Target, dihydrofolate reductase (listed as from an uncultured bacterium; possibly one domain of the full protein): MIAIVVAMDKNRAIGAENKIPWRIKSDLIRLSRLTRGNVVILGRKSFDSMVWYYDKSGKRMPGAQYIVVTRNSAYKPARDNAQVAHSVQGAIALAQSLGSTICVIGGGSIFDATLPYADVIYLTEVQTSIKDEVDAYFPELDPTEWREVSREHHRKNEQDQYDTEEIVLERV
Starting binder, a nanobody: EVQLVESGGGLVQAGESLRLSCAASGSLPGLLAMGWYRQPPGKQREGVAAIRNDGSIVYAESVKGRFAISKANAKNTVYLQMNSLRPEDTAVYYCKVRLIPGDYWGQGTQVTVSS

The predicted pose of the binder on its target:
């Protein structure tokens, strides 16, 4: 199974000013739970950001294996359980050899390229519309291919900036 | 190049059963899923059932509990067992194979369910 895990605003914005434009601890917990023990595909910038975050916290990264997509042949990922792929097609083939559940966690160019291969989308809709200069969007979904199978509202707590809708979409 | 051949369609009475099969010729490099779509008269094509490469199965809500998808790995063949057929199941049924290089479609087989 190939699953995309993404958080976006009401307008499909996923990034602004080269960063995630919100702070929602509950969504980070969901991301950790969904990726725990699975093969994870992501872009280099996203992987380097995760490494920085987890090095700062001292906690272990939840994925069993990471596949970092980059065209940079000299890139060396800062984890023993991480490998490089130079294309999305190569990353998916490698991920399938490593495990049965594959999570794609971005960024924007990785979402664009992996969407044709995805079976499921775990979508967090952040209940805001970003006013800043958006620099990354999640692609529009073809409604003839994707069916909503669940939706759950999550009220923000003290560590969340916004309410969220947790949506599961399946390709049929 | 992958060729898909569907068979098993036909005319049946409501409440009866049919079994569709789809044989894939050639190699299936980077298999993602095998499944069935249908196009009812005058309507858009819709997904019916799929088996993913990890063995997980998805069904459209309208067929859940009545239809069963299965796969014979040694024959590169996917089956759709259609039980308790209803007039609204009348459609052209298409096999689809999803591979990393691209998707492939069968030519379709007609299923007609009379009341």
């Amino acid at each position: 199974m190939i699953a995309i895990v993404v958080a976006m605003d009401k307008n499909r914005a996923i990034g602004a000013e080269n960063k995630i434009p919100w702070r929602i601890k509950s969504d980070l917990i969901r991301l950790s739970r969904l990726t725990r023990g699975n093969v994870v595909i992501l872009g280099r910038k996203s992987f380097d950001s995760m490494v920085w975050y987890y090095d700062k916290s001292g906690k272990r990264m939840p994925g069993a294996q990471y596949i970092v997509v980059t065209r940079n042949s000299a890139y060396k990922p800062a984890r023993d359980n991480a490998q490089v792929a130079h294309s999305v097609q190569g990353a998916i083939a490698l991920a399938q050899s490593l495990g049965s559940t594959i999570c794609v966690i971005g960024g924007g160019s990785i979402f664009d390229a992996t969407l044709p291969y995805a079976d499921v989308i775990y979508l967090t809709e952040v209940q805001t519309s970003i006013k800043d200069e958006v620099d990354a969007y999640f692609p529009e979904l073809d409604p003839t291919e994707w069916r909503e199978v669940s939706r759950e509202h999550h009220r923000k707590n003290e560590q969340d900036q916004y309410d969220t809708e947790e949506i599961v979409l399946e390709r049929v | 190049e992958v060729q898909l051949v569907e068979s098993g369609g036909g005319l049946v009475q409501a409440g009866e059963s049919l079994r569709l099969s789809c044989a894939a010729s050639g190699s299936l490099p980077g298999l993602l899923a095998m499944g069935w779509y249908r196009q009812p008269p005058g309507k858009q094509r819709e997904g019916v059932a799929a088996i993913r490469n990890d063995g997980s199965i998805v069904y459209a809500e309208s067929v859940k509990g009545r239809f069963a998808i299965s796969k014979a790995n040694a024959k590169n063949t996917v089956y759709l067992q259609m039980n308790s057929l209803r007039p609204e199941d009348t459609a052209v049924y298409y096999c689809k194979v999803r591979l990393i290089p691209g998707d492939y479609w069968g030519q379709g087989t007609q299923v007609t369910v009379s009341s």

Dihydrofolate reductase makes tetrahydrofolate, a cofactor needed for building nucleotides. The structures and binding effects described here were all computed; none was measured. Nanobody residues are numbered sequentially along the chain, not by an antibody scheme.

In the starting model, the nanobody sat on a mixed surface of the target. CDR3 covered a largely nonpolar patch, where binder Ile100 rested on target Gln89, Ile92, Ala93 and Tyr117. Beside it, binder Arg98 formed a salt bridge with target Asp119 and a hydrogen bond to the backbone of Pro116, although target Arg171 put a like charge nearby. In CDR1, Leu32 lay against Tyr117, and the backbone of Leu31 hydrogen-bonded to Gln96. In CDR2, Arg52 lay against Asp119, Asp54 hydrogen-bonded to the backbone of Met1, Val58 met Val172, and the backbone of Tyr59 hydrogen-bonded to Arg147. Framework Tyr37 hydrogen-bonded to the backbone of Val172.

## Mutant 1: R98K

R98K, in CDR3, was predicted to be very harmful, so the starting design remained the running best. Arg98 had paired with target Asp119 and hydrogen-bonded to the Pro116 backbone; Lys98 could not be placed with confidence. Lysine keeps the positive charge, so charge alone was probably not enough here, and arginine's larger, flat head group may have mattered.

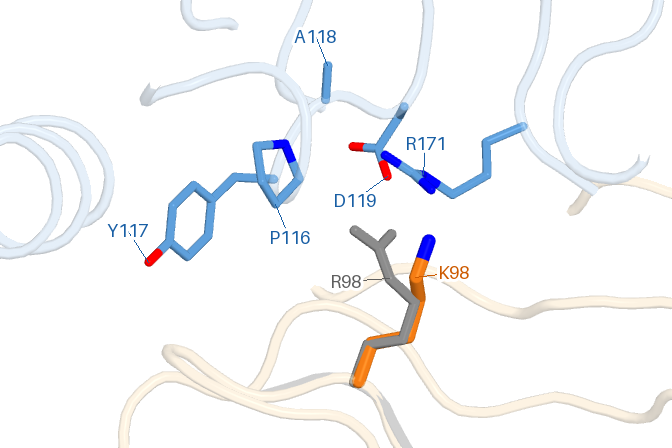
R98K in close-up, with the old side chain gray, the new one orange and target residues Pro116, Tyr117, Ala118, Asp119 and Arg171 blue. Each close-up shows one of several predicted models, with close polar atoms joined by dashes; a bond that most other predictions lack is treated as absent in the text.

## Mutant 2: R52F

For R52F, in CDR2, predicted affinity decreased greatly, and the running best stood. Arg52 had lain against target Asp119, while Phe52 had no reliable placement. Phenylalanine is uncharged, which probably suits an acidic neighbor poorly.

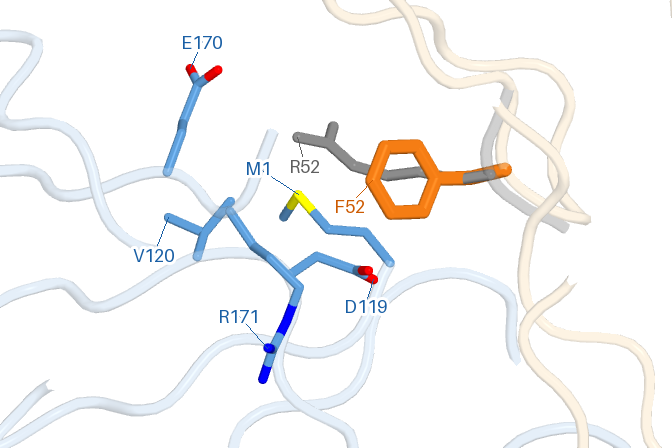
R52F in close-up, with target residues Met1, Asp119, Val120, Glu170 and Arg171.

## Mutant 3: R52S and R98K

Together, R52S and R98K were predicted to impair binding severely; neither was kept. Both arginines had been next to target Asp119, and neither replacement had a dependable pose. R98K had already been very harmful alone, so this pair says little about Ser52.

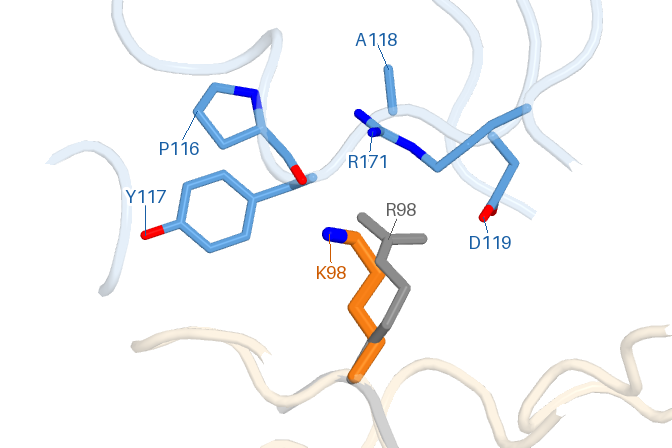
R98K from the double mutant in close-up, with target residues Pro116, Tyr117, Ala118, Asp119 and Arg171.

## Mutant 4: V58L and Y59I

V58L and Y59I, neighbors in CDR2, gave a large predicted loss of affinity, and the running best was unchanged. Val58 had rested on target Val172, and the backbone of Tyr59 had hydrogen-bonded to Arg147. Neither new residue was modelled with confidence. Leucine is bulkier than valine, and isoleucine lacks tyrosine's aromatic ring; either change could be at fault, and this mutant cannot separate them.

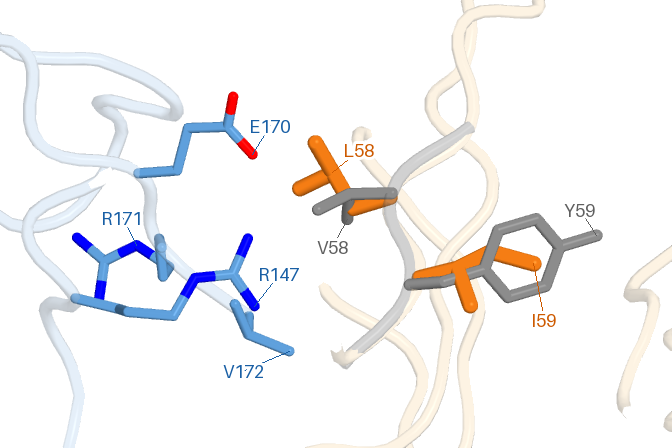
V58L and Y59I in close-up, with target residues Arg147, Glu170, Arg171 and Val172.

## Mutant 5: L32I and R98T

The combination of L32I in CDR1 and R98T in CDR3 was predicted to be very harmful and was dropped. Leu32 had touched target Tyr117, and Arg98 had paired with Asp119; the model placed neither replacement reliably. Threonine has no charge to offer Asp119, a likely part of the loss, though the share due to Ile32 was unresolved.

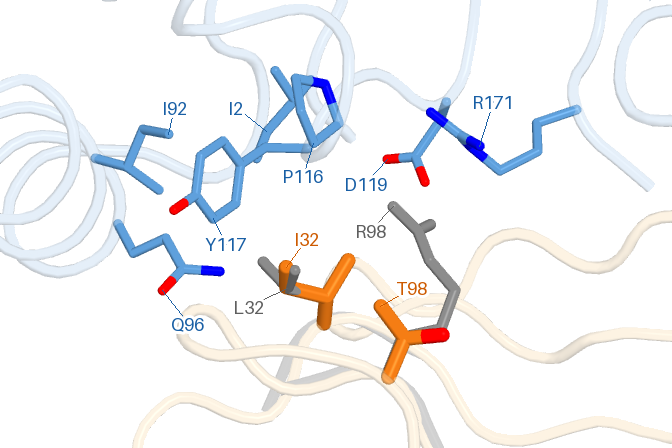
L32I and R98T in close-up, with target residues Ile2, Ile92, Gln96, Pro116, Tyr117, Asp119 and Arg171.

## Mutant 6: L31Y

L31Y, in CDR1, was predicted to impair binding plainly, though less severely than the mutants before it. The running best stayed. Leu31 had hydrogen-bonded to target Gln96 through its backbone, which a side-chain swap does not remove directly. Tyr31 had no confident position, so the larger aromatic ring may simply have fitted poorly.

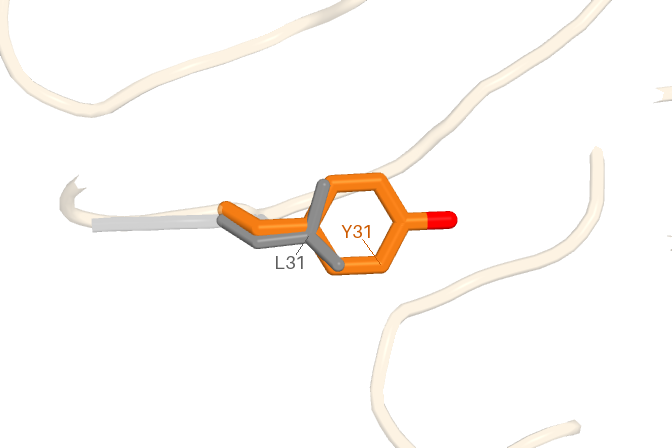
L31Y in close-up, with no target residue near enough to be drawn.

## Mutant 7: R52K and I100L

With R52K in CDR2 and I100L in CDR3, predicted affinity fell steeply, and neither mutation was carried forward. Arg52 had lain against target Asp119, and Ile100 had covered Gln89, Ile92, Ala93 and Tyr117. Both replacements were uncertain in the model. They kept the charge and the nonpolar character respectively, so the loss probably reflects shape or size, at one position or both.

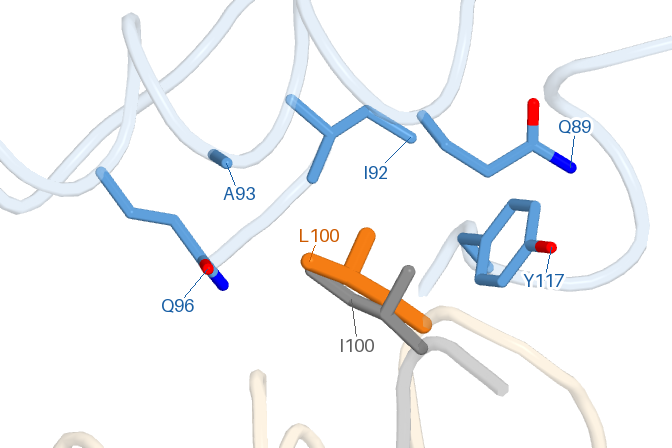
I100L from the double mutant in close-up, with target residues Gln89, Ile92, Ala93, Gln96 and Tyr117.

## Mutant 8: R52N and I100N

R52N and I100N were jointly predicted to be very harmful, leaving the running best as it was. The same two sites were involved, and again no trustworthy pose emerged. Asn52 lacks arginine's charge, and Asn100 would put a polar group against a largely nonpolar patch. Either could have contributed.

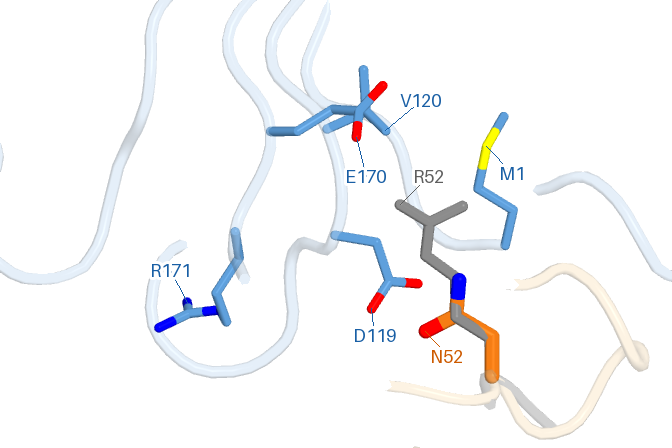
R52N from the double mutant in close-up, with target residues Met1, Asp119, Val120, Glu170 and Arg171.

## Mutant 9: D54Y

D54Y, in CDR2, brought a large predicted drop in affinity and was not kept. The Asp54 side chain had hydrogen-bonded to the backbone of target Met1 and rested on that residue. Tyr54 could not be positioned confidently; it is much bulkier and lacks the negative charge, either of which may have upset this contact.

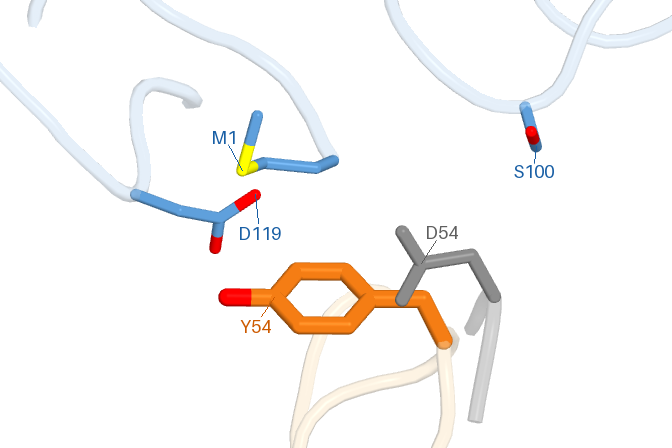
D54Y in close-up, with target residues Met1, Ser100 and Asp119.

## Mutant 10: D54S

D54S was also predicted to impair binding severely, and the running best held. The same contact with target Met1 was at stake, and Ser54 had no dependable placement. Serine is polar and small, so bulk cannot explain this loss; the missing negative charge or shorter side chain might.

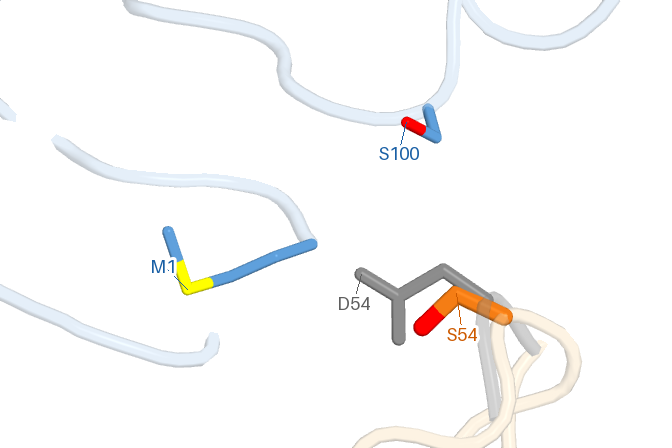
D54S in close-up, with target residues Met1 and Ser100.

## Mutant 11: R52G and R98S

R52G and R98S together were predicted to be very harmful, and both were discarded. They replaced the two arginines beside target Asp119 with small, uncharged residues, neither modelled reliably. Losing two positive charges near an acid is a plausible cause, but the pair does not show which loss weighed more.

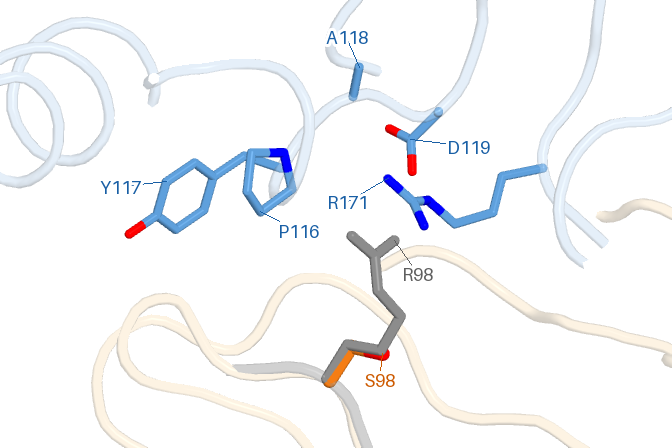
R98S from the double mutant in close-up, with target residues Pro116, Tyr117, Ala118, Asp119 and Arg171.

## Mutant 12: L32I and K96R

L32I in CDR1 and K96R in CDR3 were together predicted to improve binding, and both entered the running best. Ile32 touched target Ile2 as well as Tyr117. Lys96 had lacked a steady contact, whereas Arg96 formed a salt bridge with Glu145, despite the like charge of nearby Arg171. Arg98 lost its hydrogen bond to Pro116, and Ile100 lost Ala93. The new salt bridge probably helped, but the mutations were not tested apart.

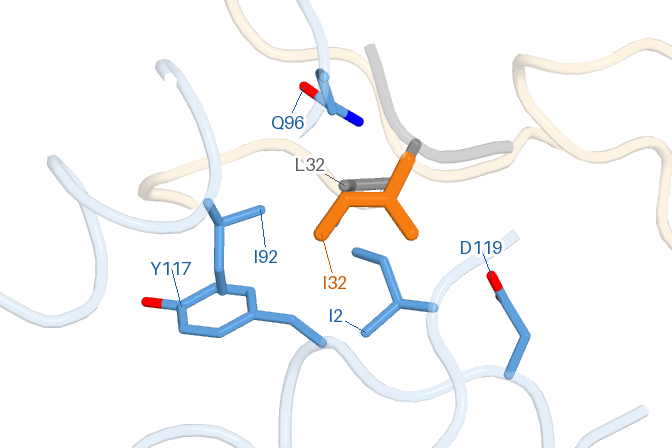
L32I from the double mutant in close-up, with target residues Ile2, Ile92, Gln96, Tyr117 and Asp119.

## Mutant 13: L99T

L99T, in CDR3, raised predicted affinity and joined the running best. Leu99 had only grazed target Tyr117, and Thr99 made no steady contact. Elsewhere, Ile100 regained Ala93 but lost Tyr117, and framework Lys64 came near the like charge of Arg147. These contacts do not account for the gain.

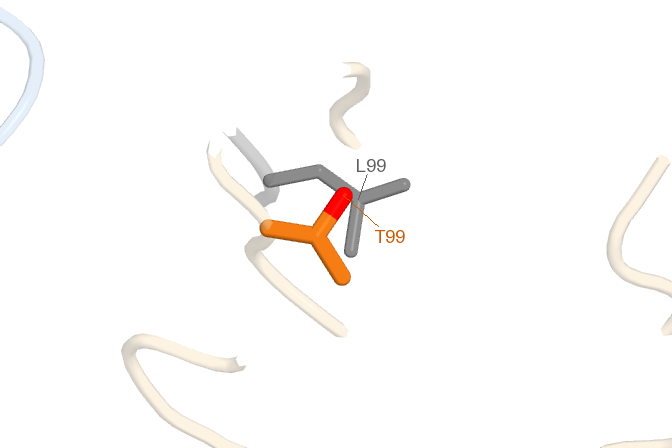
L99T in close-up, with no target residue near enough to be drawn.

## Mutant 14: R98A

R98A was predicted to be very harmful, so Arg98 stayed. In the running best it paired with target Asp119 and hydrogen-bonded to the backbones of Tyr117 and Ala118. Ala98 had no confident pose, and its short nonpolar side chain can make neither interaction, which probably explains the loss.

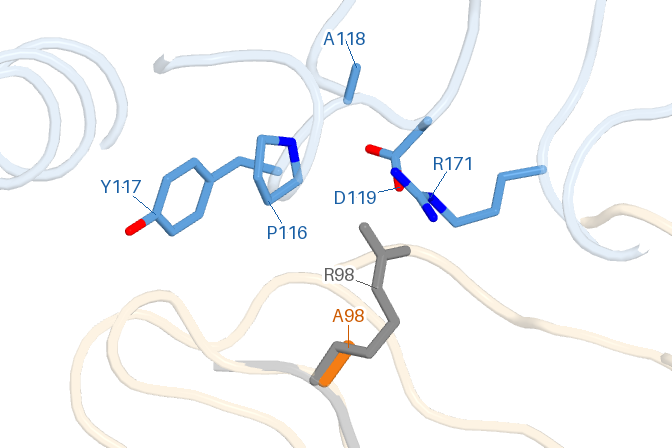
R98A in close-up, with target residues Pro116, Tyr117, Ala118, Asp119 and Arg171.

## Mutant 15: N53R

N53R, in CDR2, was predicted to be helpful and was carried forward. Asn53 had made only slight contact with target Gln96, while Arg53 lay firmly against it. The longer side chain probably supplied the extra contact.

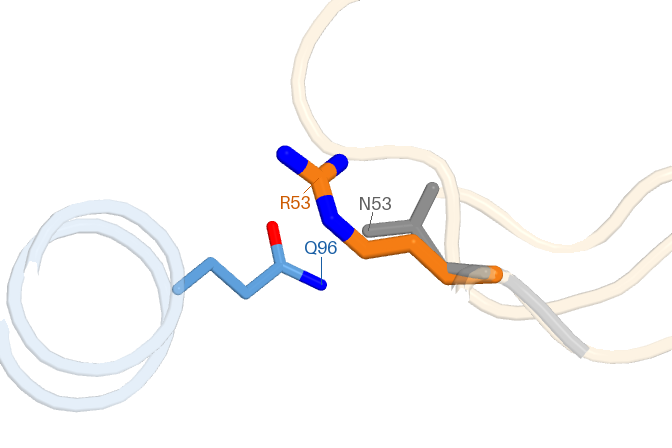
N53R in close-up, with target residue Gln96.

## Mutant 16: R96F

For R96F, predicted affinity decreased greatly, and Arg96 was retained. Arg96 had formed a salt bridge with target Glu145; Phe96 was not placed reliably. Phenylalanine cannot form that charge pair, a likely reason for the loss.

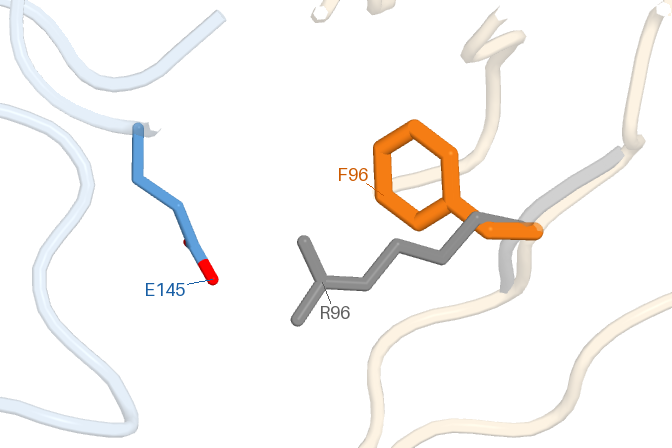
R96F in close-up, with target residue Glu145.

## Mutant 17: R52K

R52K, this time alone, was predicted to impair binding severely and was rejected. By now Arg52 formed a salt bridge with target Glu170 besides lying against Asp119. Lys52 had no confident pose although it kept the charge, so arginine's larger head group may have been important.

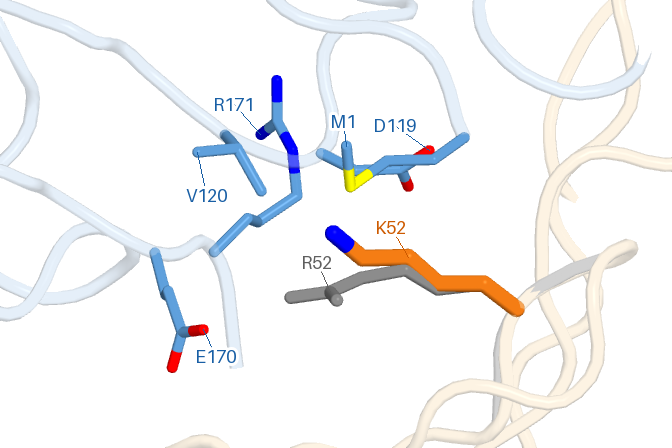
R52K in close-up, with target residues Met1, Asp119, Val120, Glu170 and Arg171.

## Mutant 18: R53T

R53T was predicted to be harmful, a plain rather than a large loss, and Arg53 was kept. Thr53 gave up the contact with target Gln96 for a faint one with Met1, and neighboring Arg52 lost its salt bridge with Glu170. Threonine is probably too short to replace arginine's contact.

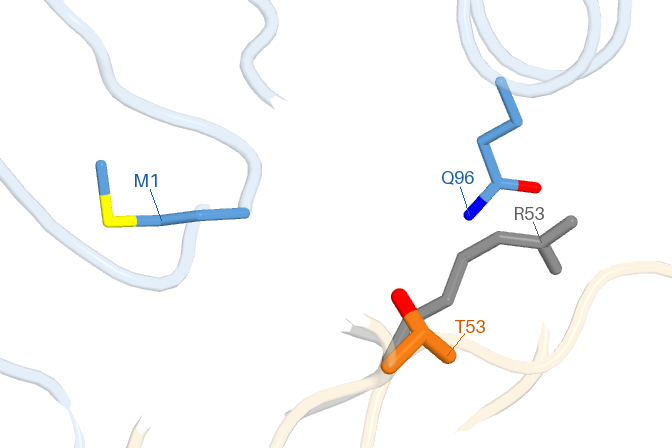
R53T in close-up, with target residues Met1 and Gln96.

## The final design

The overall best was the mutant 15 design, carrying L32I, N53R, K96R and L99T. Its predicted affinity was far higher than the starting design's, with moderate confidence in the modelled interface.

Final binder: EVQLVESGGGLVQAGESLRLSCAASGSLPGLIAMGWYRQPPGKQREGVAAIRRDGSIVYAESVKGRFAISKANAKNTVYLQMNSLRPEDTAVYYCRVRTIPGDYWGQGTQVTVSS

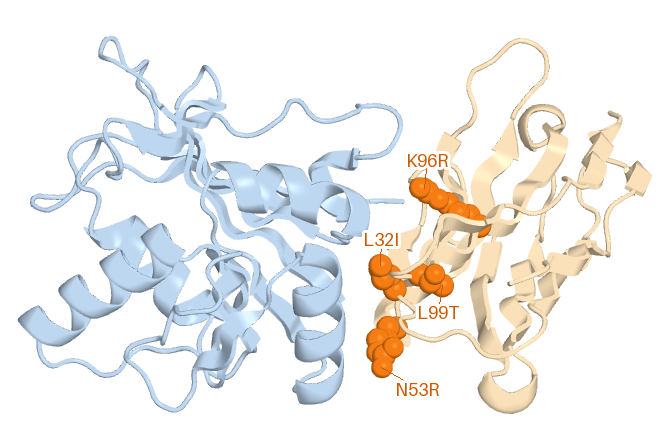
The whole final complex, with the target pale blue, the binder pale orange and the side chains changed from the start shown as orange spheres.

## What this target wants from a binder

The predictions favor arginine at three binder positions facing acidic target residues: Arg98 toward Asp119, Arg52 toward Asp119 and Glu170, and Arg96 toward Glu145. At 98 and 52, even lysine was very harmful alone, so positive charge by itself is not a safe substitute. At 96, phenylalanine was very harmful; the gain from lysine to arginine came alongside L32I.

Position 54 favors aspartate, which reaches the backbone of target Met1; both tyrosine and serine failed badly in the predictions. Position 53 favors a long side chain against Gln96, with arginine predicted to be better than asparagine or threonine.

The nonpolar patch formed by Ile92, Ala93 and neighboring Gln89 is met by Ile100. Keeping isoleucine is the cautious choice, although its replacements were tested only alongside changes at Arg52. Isoleucine is acceptable at 32, within a helpful pair. Leucine at 31 was predicted to be better than tyrosine. Val58 and Tyr59 are best left alone, since changing both was very harmful, with the cause unresolved. Threonine at 99 was predicted to help, for reasons the contacts do not show.

Above all, the predictions advise against removing the arginines beside the acidic residues or replacing Asp54.